# Nanobody replacements against an Aminobacterium cupin

A proline stands out at this site on the Cupin 2 conserved barrel domain protein from Aminobacterium: two tyrosines, a valine and a tryptophan of the starting nanobody all gather against it. Every structure and every shift in binding here comes from computation, not experiment.

Target: MIIRSSQIEELESHPLFGVLDGVGSRTISPDEFYEESNFHEISWVEMEPRALIPEHEHEGCEEIKIIIYGIGMYTEGKQKERVGAGDVILTEKGLRHSLENIGSYPLVYIAISSKCNG

Starting nanobody: EVKLVESGGGLVQPGGSLRLSCAASGSLSKFEETGWYRQTPGKQRDLVADIRSDGSEYYGDSVKGRFTISRDNTKNTVYLQMNSLKPEDTAVYYCYGFSKKHAVYWGQGTQVTVSS

Modelled complex:
Amino acid sequence: MIIRSSQIEELESHPLFGVLDGVGSRTISPDEFYEESNFHEISWVEMEPRALIPEHEHEGCEEIKIIIYGIGMYTEGKQKERVGAGDVILTEKGLRHSLENIGSYPLVYIAISSKCNG
Amino acid sequence: EVKLVESGGGLVQPGGSLRLSCAASGSLSKFEETGWYRQTPGKQRDLVADIRSDGSEYYGDSVKGRFTISRDNTKNTVYLQMNSLKPEDTAVYYCYGFSKKHAVYWGQGTQVTVSS
Repeated sequence: MIIRSSQIEELESHPLFGVLDGVGSRTISPDEFYEESNFHEISWVEMEPRALIPEHEHEGCEEIKIIIYGIGMYTEGKQKERVGAGDVILTEKGLRHSLENIGSYPLVYIAISSKCNG
Repeated sequence: EVKLVESGGGLVQPGGSLRLSCAASGSLSKFEETGWYRQTPGKQRDLVADIRSDGSEYYGDSVKGRFTISRDNTKNTVYLQMNSLKPEDTAVYYCYGFSKKHAVYWGQGTQVTVSS
């Protein structure tokens, strides 16, 4: 099955108020096309410089982020790590994490999440 | 289109209390999660507390046991009760809302200063 770019709903995050920058995304839900899919969401995400995805967790779901462009700071618990193009982040079920664009260019990544149950 | 407005910041002595409010111009039901970050000048932003739409609460280690987050859906407001304040709590406190579609909304911040 091929999901064409013309079929993908483009969703934009609203710009941040104050000193914080915005996040834009394009998202598909594979289970809307193939009900038996084990994939819940696939997102193309672009974060402006200084944008922050706040610390959060995905109950019962795991997530992969594939960094395409830019430099980020990934935080998981007490661990902070710089991430750049080519890096793959696996966030295991129930782990709290955050991501910040610490570079001067957009931080771009693909996020893929599993269905949120066994 | 949703605006978040913080209030309740100010100057307080060590050991004192403050209550921050974050009023949303729209419905809080849009957000899976709402909460507070803080930033000290020249420092990174730190998570203070968050509350999910199901009422689950989470606190940063440095404030656990002293701060309490709550959410009033009828007033579309998130509260942060800050007790036993320390000089280390001095920061600008930012309210935020987070939805499943990677949408993040931030307030403009309110200053909290803890000093004798």

Numbering is sequential along each chain. Each candidate makes replacements in the incumbent, the best binder so far.

## Tyr96Arg and Val104Ser

Q: Would you expect Tyr96Arg with Val104Ser to loosen this binder's hold?

A: Yes, the predicted hold loosens greatly. Both original CDR3 residues rest against that proline, target Pro54. Polar substitutes probably suit its nonpolar ring poorly, though the candidate has no reliable pose to inspect.

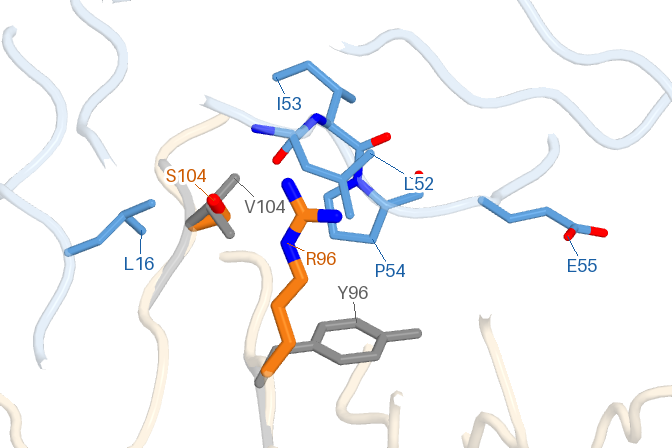
Tyr96Arg and Val104Ser on the earlier pose near target Pro54, with old side chains gray, new ones orange and target residues blue. Only one of the repeated predictions is pictured each time, with dashes for its possible hydrogen bonds; a bond that most other predictions lack is treated as absent in the text.

## Ser56Lys and Tyr58His

Q: Judge the Ser56Lys, Tyr58His candidate: does binding drop?

A: No, predicted binding climbs. In CDR2, Ser56 has no stable partner, whereas Lys56 forms a salt bridge with target Glu57. Histidine, like tyrosine, lies against target Arg96, and binder Arg52 gains a bridge to target Glu59. Charge pairing plausibly helps, and both replacements carry forward.

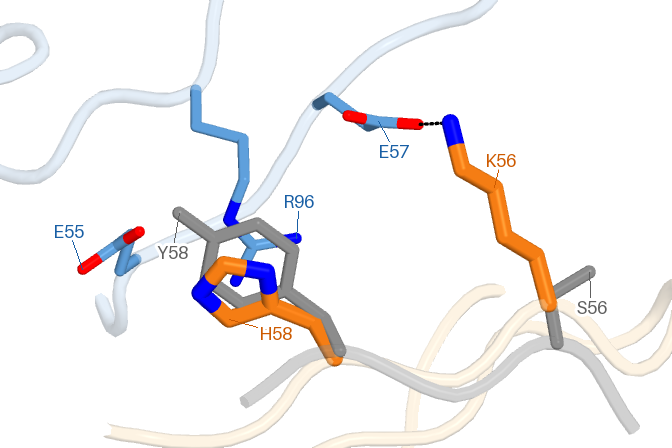
Ser56Lys and Tyr58His with target Glu57 and Arg96.

## Asp50Thr and Asp54Tyr

Q: Briefly, what is the expected effect of Asp50Thr with Asp54Tyr?

A: They are expected to diminish binding greatly. In CDR2, Thr50 reduces a salt bridge with target Arg96 to a hydrogen bond. Tyr54 contacts target Glu59 and removes a like-charge pairing, but apparently cannot compensate.

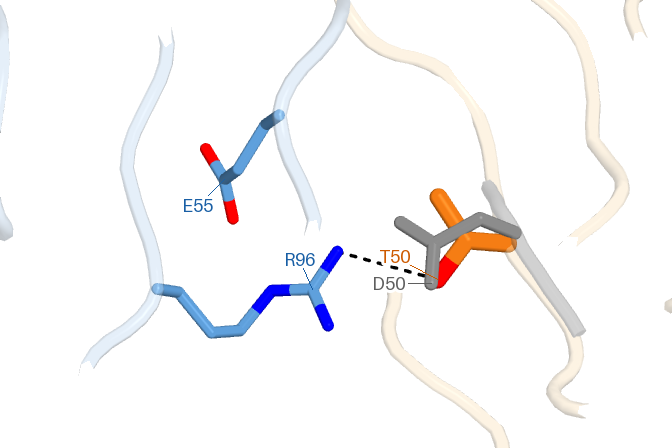
Asp50Thr with target Glu55 and Arg96.

## Phe98Tyr, Lys100Arg and Lys101Gly

Q: How is binding affected by Phe98Tyr, Lys100Arg and Lys101Gly?

A: Positively, in the prediction. In CDR3, Tyr98 keeps phenylalanine's contacts with target Ile53 and His56, adds Pro54 and hydrogen-bonds to His56. Where Lys100 only grazes target Glu41, Arg100 bridges to target Glu9, lies against Thr27 and hydrogen-bonds to Ser29. Gly101 retains a backbone bond to target Ser25 and adds one to Glu41. Any of these could contribute, and all three replacements join the incumbent.

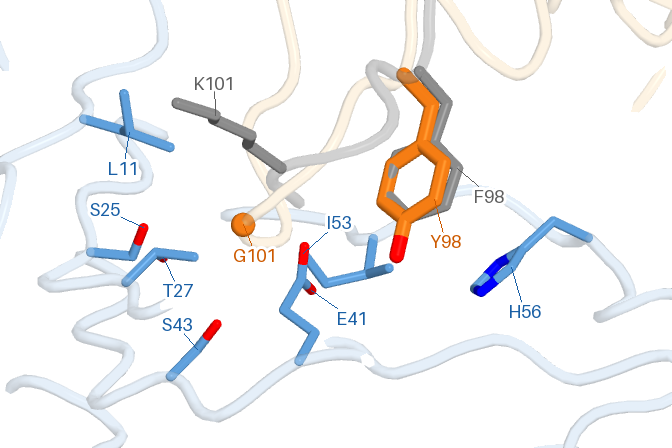
Phe98Tyr and Lys101Gly with target Ser25, Glu41, Ile53 and His56.

## Gly101Asp and Tyr105Trp

Q: Consider Gly101Asp with Tyr105Trp. Do they raise, lower or preserve binding?

A: They lower predicted binding. Asp101 loses the backbone bond to target Glu41, perhaps through charge repulsion, and Trp105 gives up tyrosine's contact with target Ser13. Binder Arg100 also lets go of target Glu9 and Ser29.

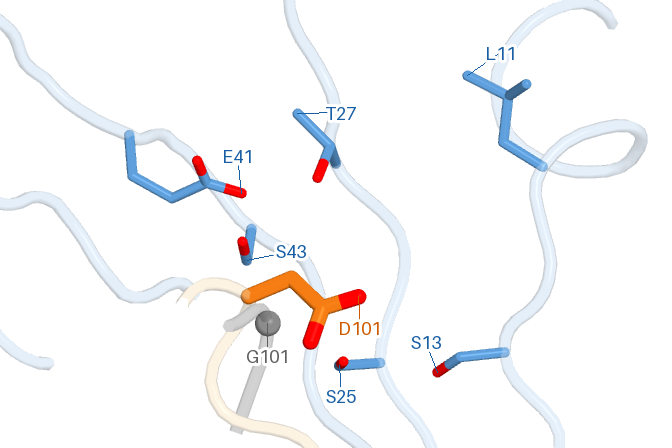
Gly101Asp with target Ser25 and Glu41.

## Arg52Tyr, Arg100Phe and Val104Pro

Q: Should I expect Arg52Tyr, Arg100Phe and Val104Pro to boost binding?

A: No, expect a steep decline. No dependable pose emerges, but neutral rings cannot reproduce the arginines' bridges to target Glu57, Glu59 and Glu9. Proline may also disrupt valine's backbone bond to target Ser13.

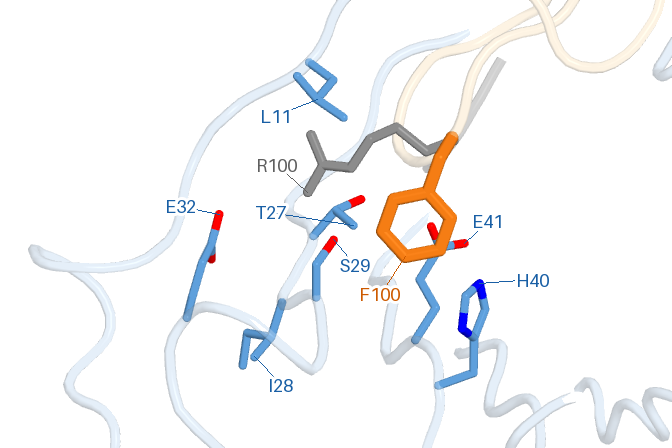
Arg100Phe on the earlier pose near target Thr27 and Ser29.

## Arg52Ser and His102Gln

Q: Would you expect Arg52Ser with His102Gln to loosen the hold?

A: Yes, the modelled hold loosens. Short Ser52 loses the bridges to target Glu57 and Glu59. In CDR3, Gln102 preserves histidine's packing against target Val45, Tyr109 and Ala111 and its hydrogen bonds to Glu63 and Tyr109, making serine the likelier cause.

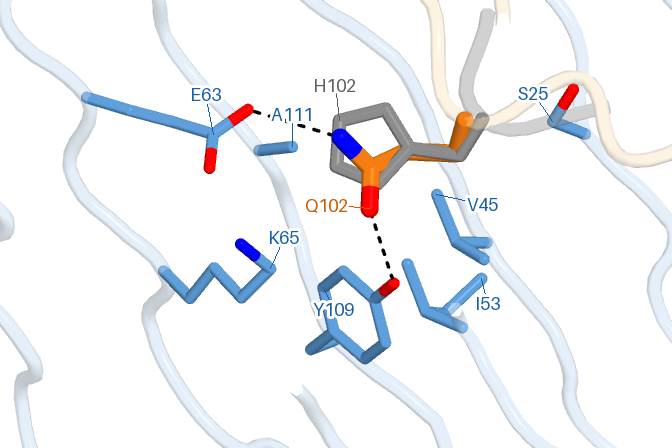
His102Gln with target Val45, Glu63, Tyr109 and Ala111.

## Asp54Ala, Tyr96Phe and Val104Thr

Q: Judge the Asp54Ala, Tyr96Phe, Val104Thr candidate: does binding drop?

A: Yes, predicted binding drops sharply. Alanine removes a negative charge near target Glu59, while beside target Pro54, phenylalanine removes a hydroxyl and threonine adds one. Without a trustworthy pose, contacts cannot explain why such modest changes cost so much.

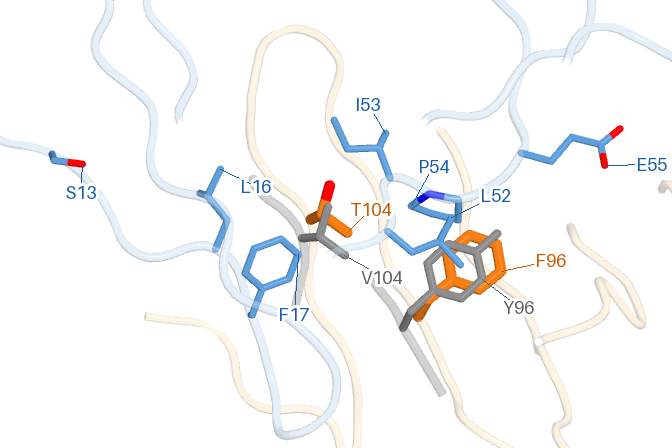
Tyr96Phe and Val104Thr with target Ser13, Ile53 and Pro54.

## Asp54Glu and Gly101Ser

Q: In short, what is the expected effect of Asp54Glu with Gly101Ser?

A: They are expected to diminish binding. Glu54 still puts negative charge near target Glu59, and Ser101 loses the backbone bond to target Glu41. Binder Arg52 also loses its salt bridges, which may contribute.

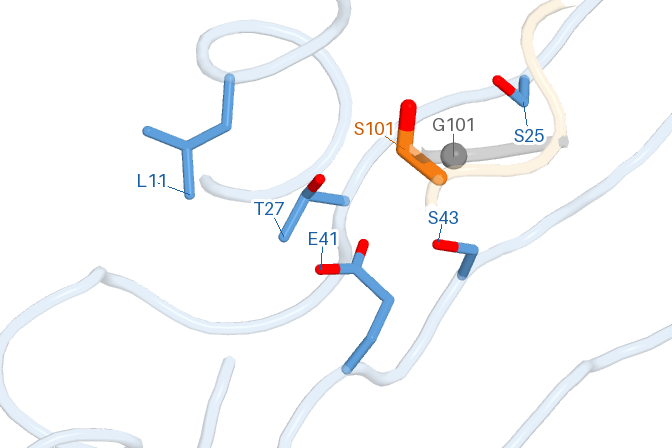
Gly101Ser with target Ser25 and Glu41.

## Asp54Ser and Arg100Tyr

Q: How is binding affected by Asp54Ser with Arg100Tyr?

A: Very negatively, by prediction, and the candidate cannot be placed with confidence. Serine should ease repulsion from target Glu59, so losing arginine's hold on target Glu9, Thr27 and Ser29 seems the likelier problem.

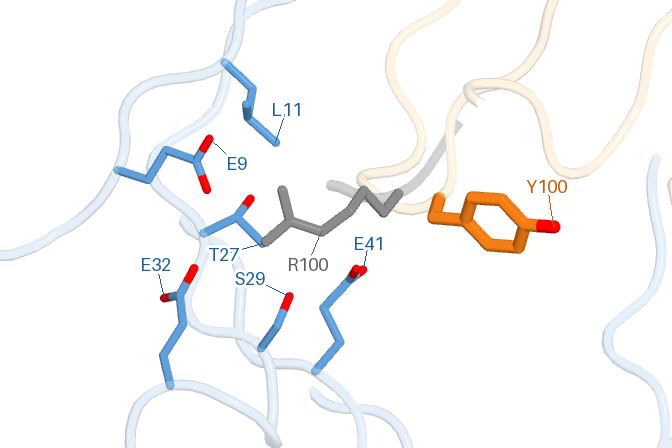
Arg100Tyr on the earlier pose near target Glu9, Thr27 and Ser29.

## Glu33Ser, His58Gln and His102Arg

Q: Consider Glu33Ser, His58Gln and His102Arg. Do they raise, lower or preserve binding?

A: They lower computed binding greatly. Ser33 in CDR1 loses contact with target His56, and Gln58 touches target Arg96 without histidine's hydrogen bond. Arg102 bridges to target Glu41 and Glu63 but leaves Tyr109 and Ala111, suggesting that new charge pairs need not repay a lost fit.

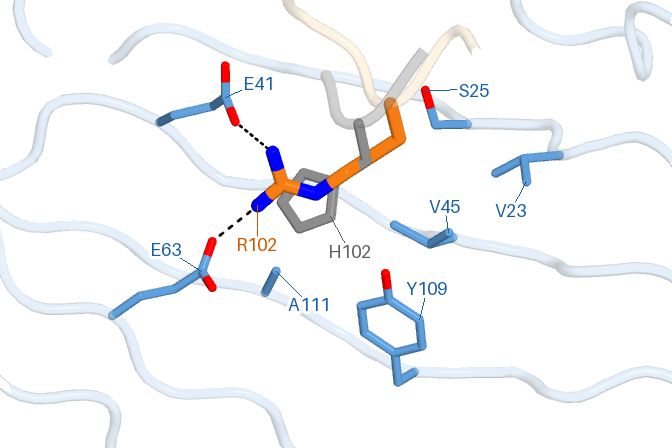
His102Arg with target Glu41, Glu63 and Tyr109.

## His58Phe and Tyr98Asp

Q: Should I expect His58Phe with Tyr98Asp to boost binding?

A: No, expect a large decline. Phe58 stays against target Arg96 but cannot hydrogen-bond to it. Small, charged Asp98 hardly reaches target Ile53, Pro54 and His56, which tyrosine covers, and the binder shifts position.

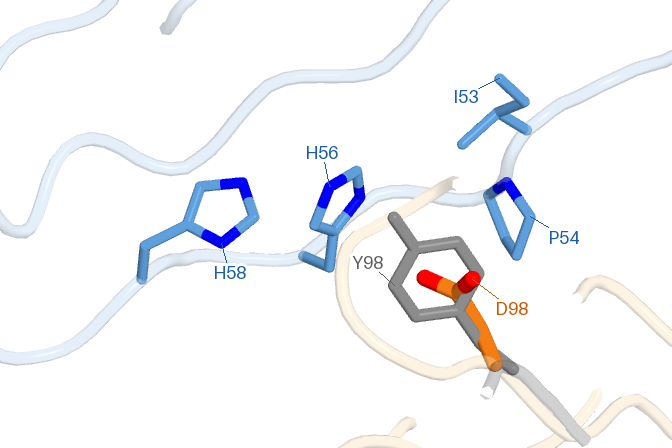
Tyr98Asp with target Ile53, Pro54 and His56.

## Glu33Asp, Gly101Arg and Tyr105Arg

Q: Would you expect Glu33Asp, Gly101Arg and Tyr105Arg to loosen the hold?

A: No, the predicted hold is about unchanged, and the incumbent stays. Asp33 only brushes target His56, Arg101 loses the backbone bonds to target Ser25 and Glu41, and Arg105 trades target Ser13 for His14. Binder Arg100 loses its bridge too, while Val104 gains target Val23. These contacts do not readily explain the tie.

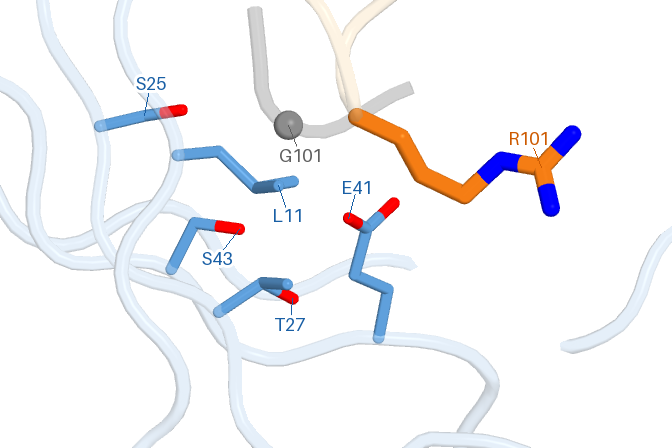
Gly101Arg with target Leu11, Ser25 and Glu41.

## Arg52Ser, Tyr98Phe and His102Glu

Q: Judge the Arg52Ser, Tyr98Phe, His102Glu candidate: does binding drop?

A: Yes, modelled binding drops steeply. Ser52 forfeits arginine's bridges, and Phe98 keeps its packing but loses the hydrogen bond to target His56. The pose moves, and Glu102 abandons histidine's partners, possibly repelled by target Glu63.

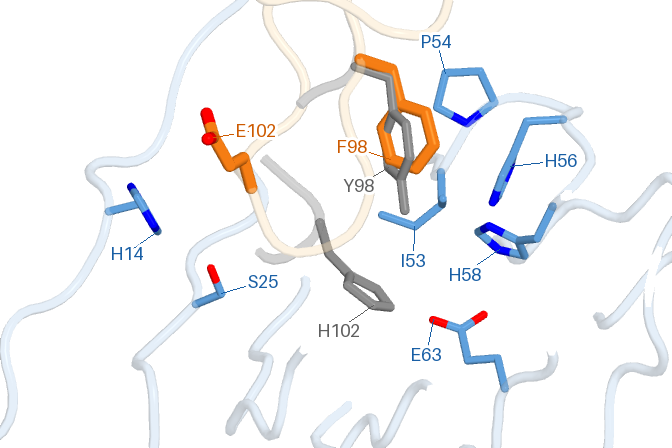
Tyr98Phe and His102Glu with target Ser25, His56 and Glu63.

## Tyr98Gln and Arg100Leu

Q: What is the expected effect of Tyr98Gln with Arg100Leu?

A: They are expected to diminish binding greatly, leaving no credible pose. Glutamine removes the ring covering target Ile53, Pro54 and His56, and leucine's side chain cannot bond with target Glu9 or Ser29. Either loss could matter.

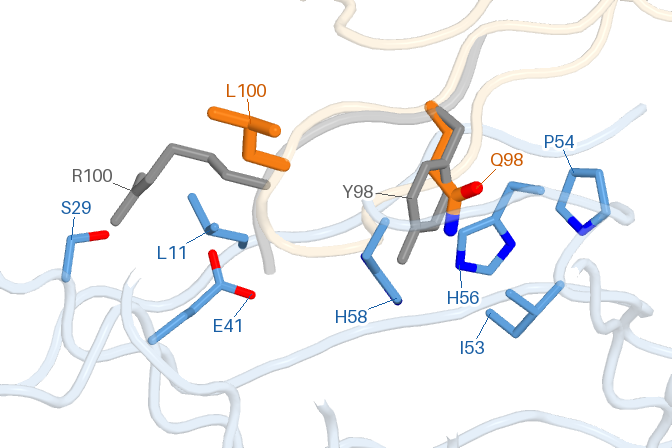
Tyr98Gln and Arg100Leu on the earlier pose near target Ser29, Pro54 and His56.

## Lys56Tyr, Arg100His and His102Val

Q: How is binding affected by Lys56Tyr, Arg100His and His102Val?

A: Very negatively, as computed. Tyr56 and His100 lose the bridges to target Glu57 and Glu9, respectively. Val102 merely skims target Ser25, without histidine's hydrogen bonds. The binder shifts, plausibly because several anchors vanish together.

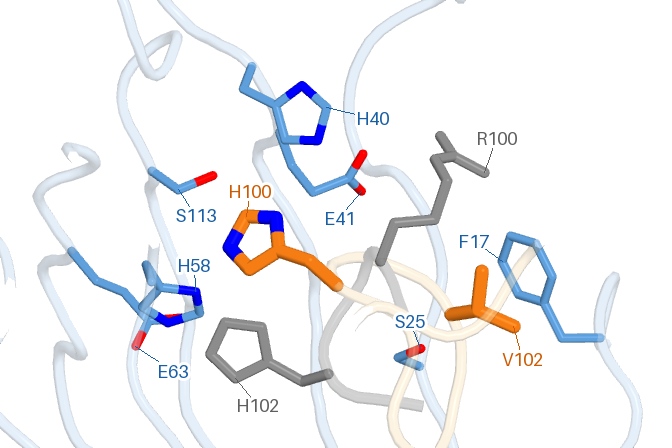
Arg100His and His102Val near target Ser25, His40 and Glu63, with the old binder laid onto the new pose.

## What this target wants

The best design carries Ser56Lys, Tyr58His, Phe98Tyr, Lys100Arg and Lys101Gly. It is predicted to bind far better than the start, with moderate confidence in its interface.

Final nanobody: EVKLVESGGGLVQPGGSLRLSCAASGSLSKFEETGWYRQTPGKQRDLVADIRSDGKEHYGDSVKGRFTISRDNTKNTVYLQMNSLKPEDTAVYYCYGYSRGHAVYWGQGTQVTVSS

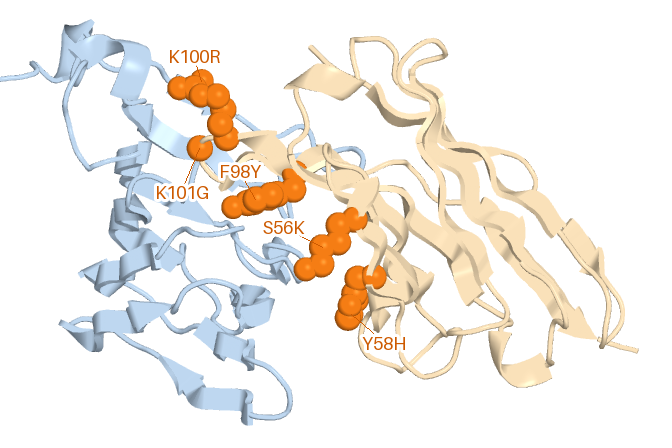
The final complex, with the target pale blue, the binder pale orange and changed side chains as orange spheres.

The predictions favor covering target Ile53, Pro54 and His56 with aromatic and nonpolar side chains: binder Tyr96, Tyr98 and Val104. They also favor complementary charges, with binder Arg52 and Lys56 facing the target's Glu57 and Glu59 patch, binder Asp50 facing target Arg96, and binder Arg100 near target Glu9. Binder position 102 appears to suit a neutral hydrogen-bonding residue, since histidine and glutamine make the same contacts.

The predictions discourage disturbing the cluster around the proline, removing those charges, or placing charged or small nonpolar residues at binder position 102. Position 101 is less clear: glycine is retained, yet a candidate with arginine ties. Because every candidate combines replacements, each single-position preference remains an inference.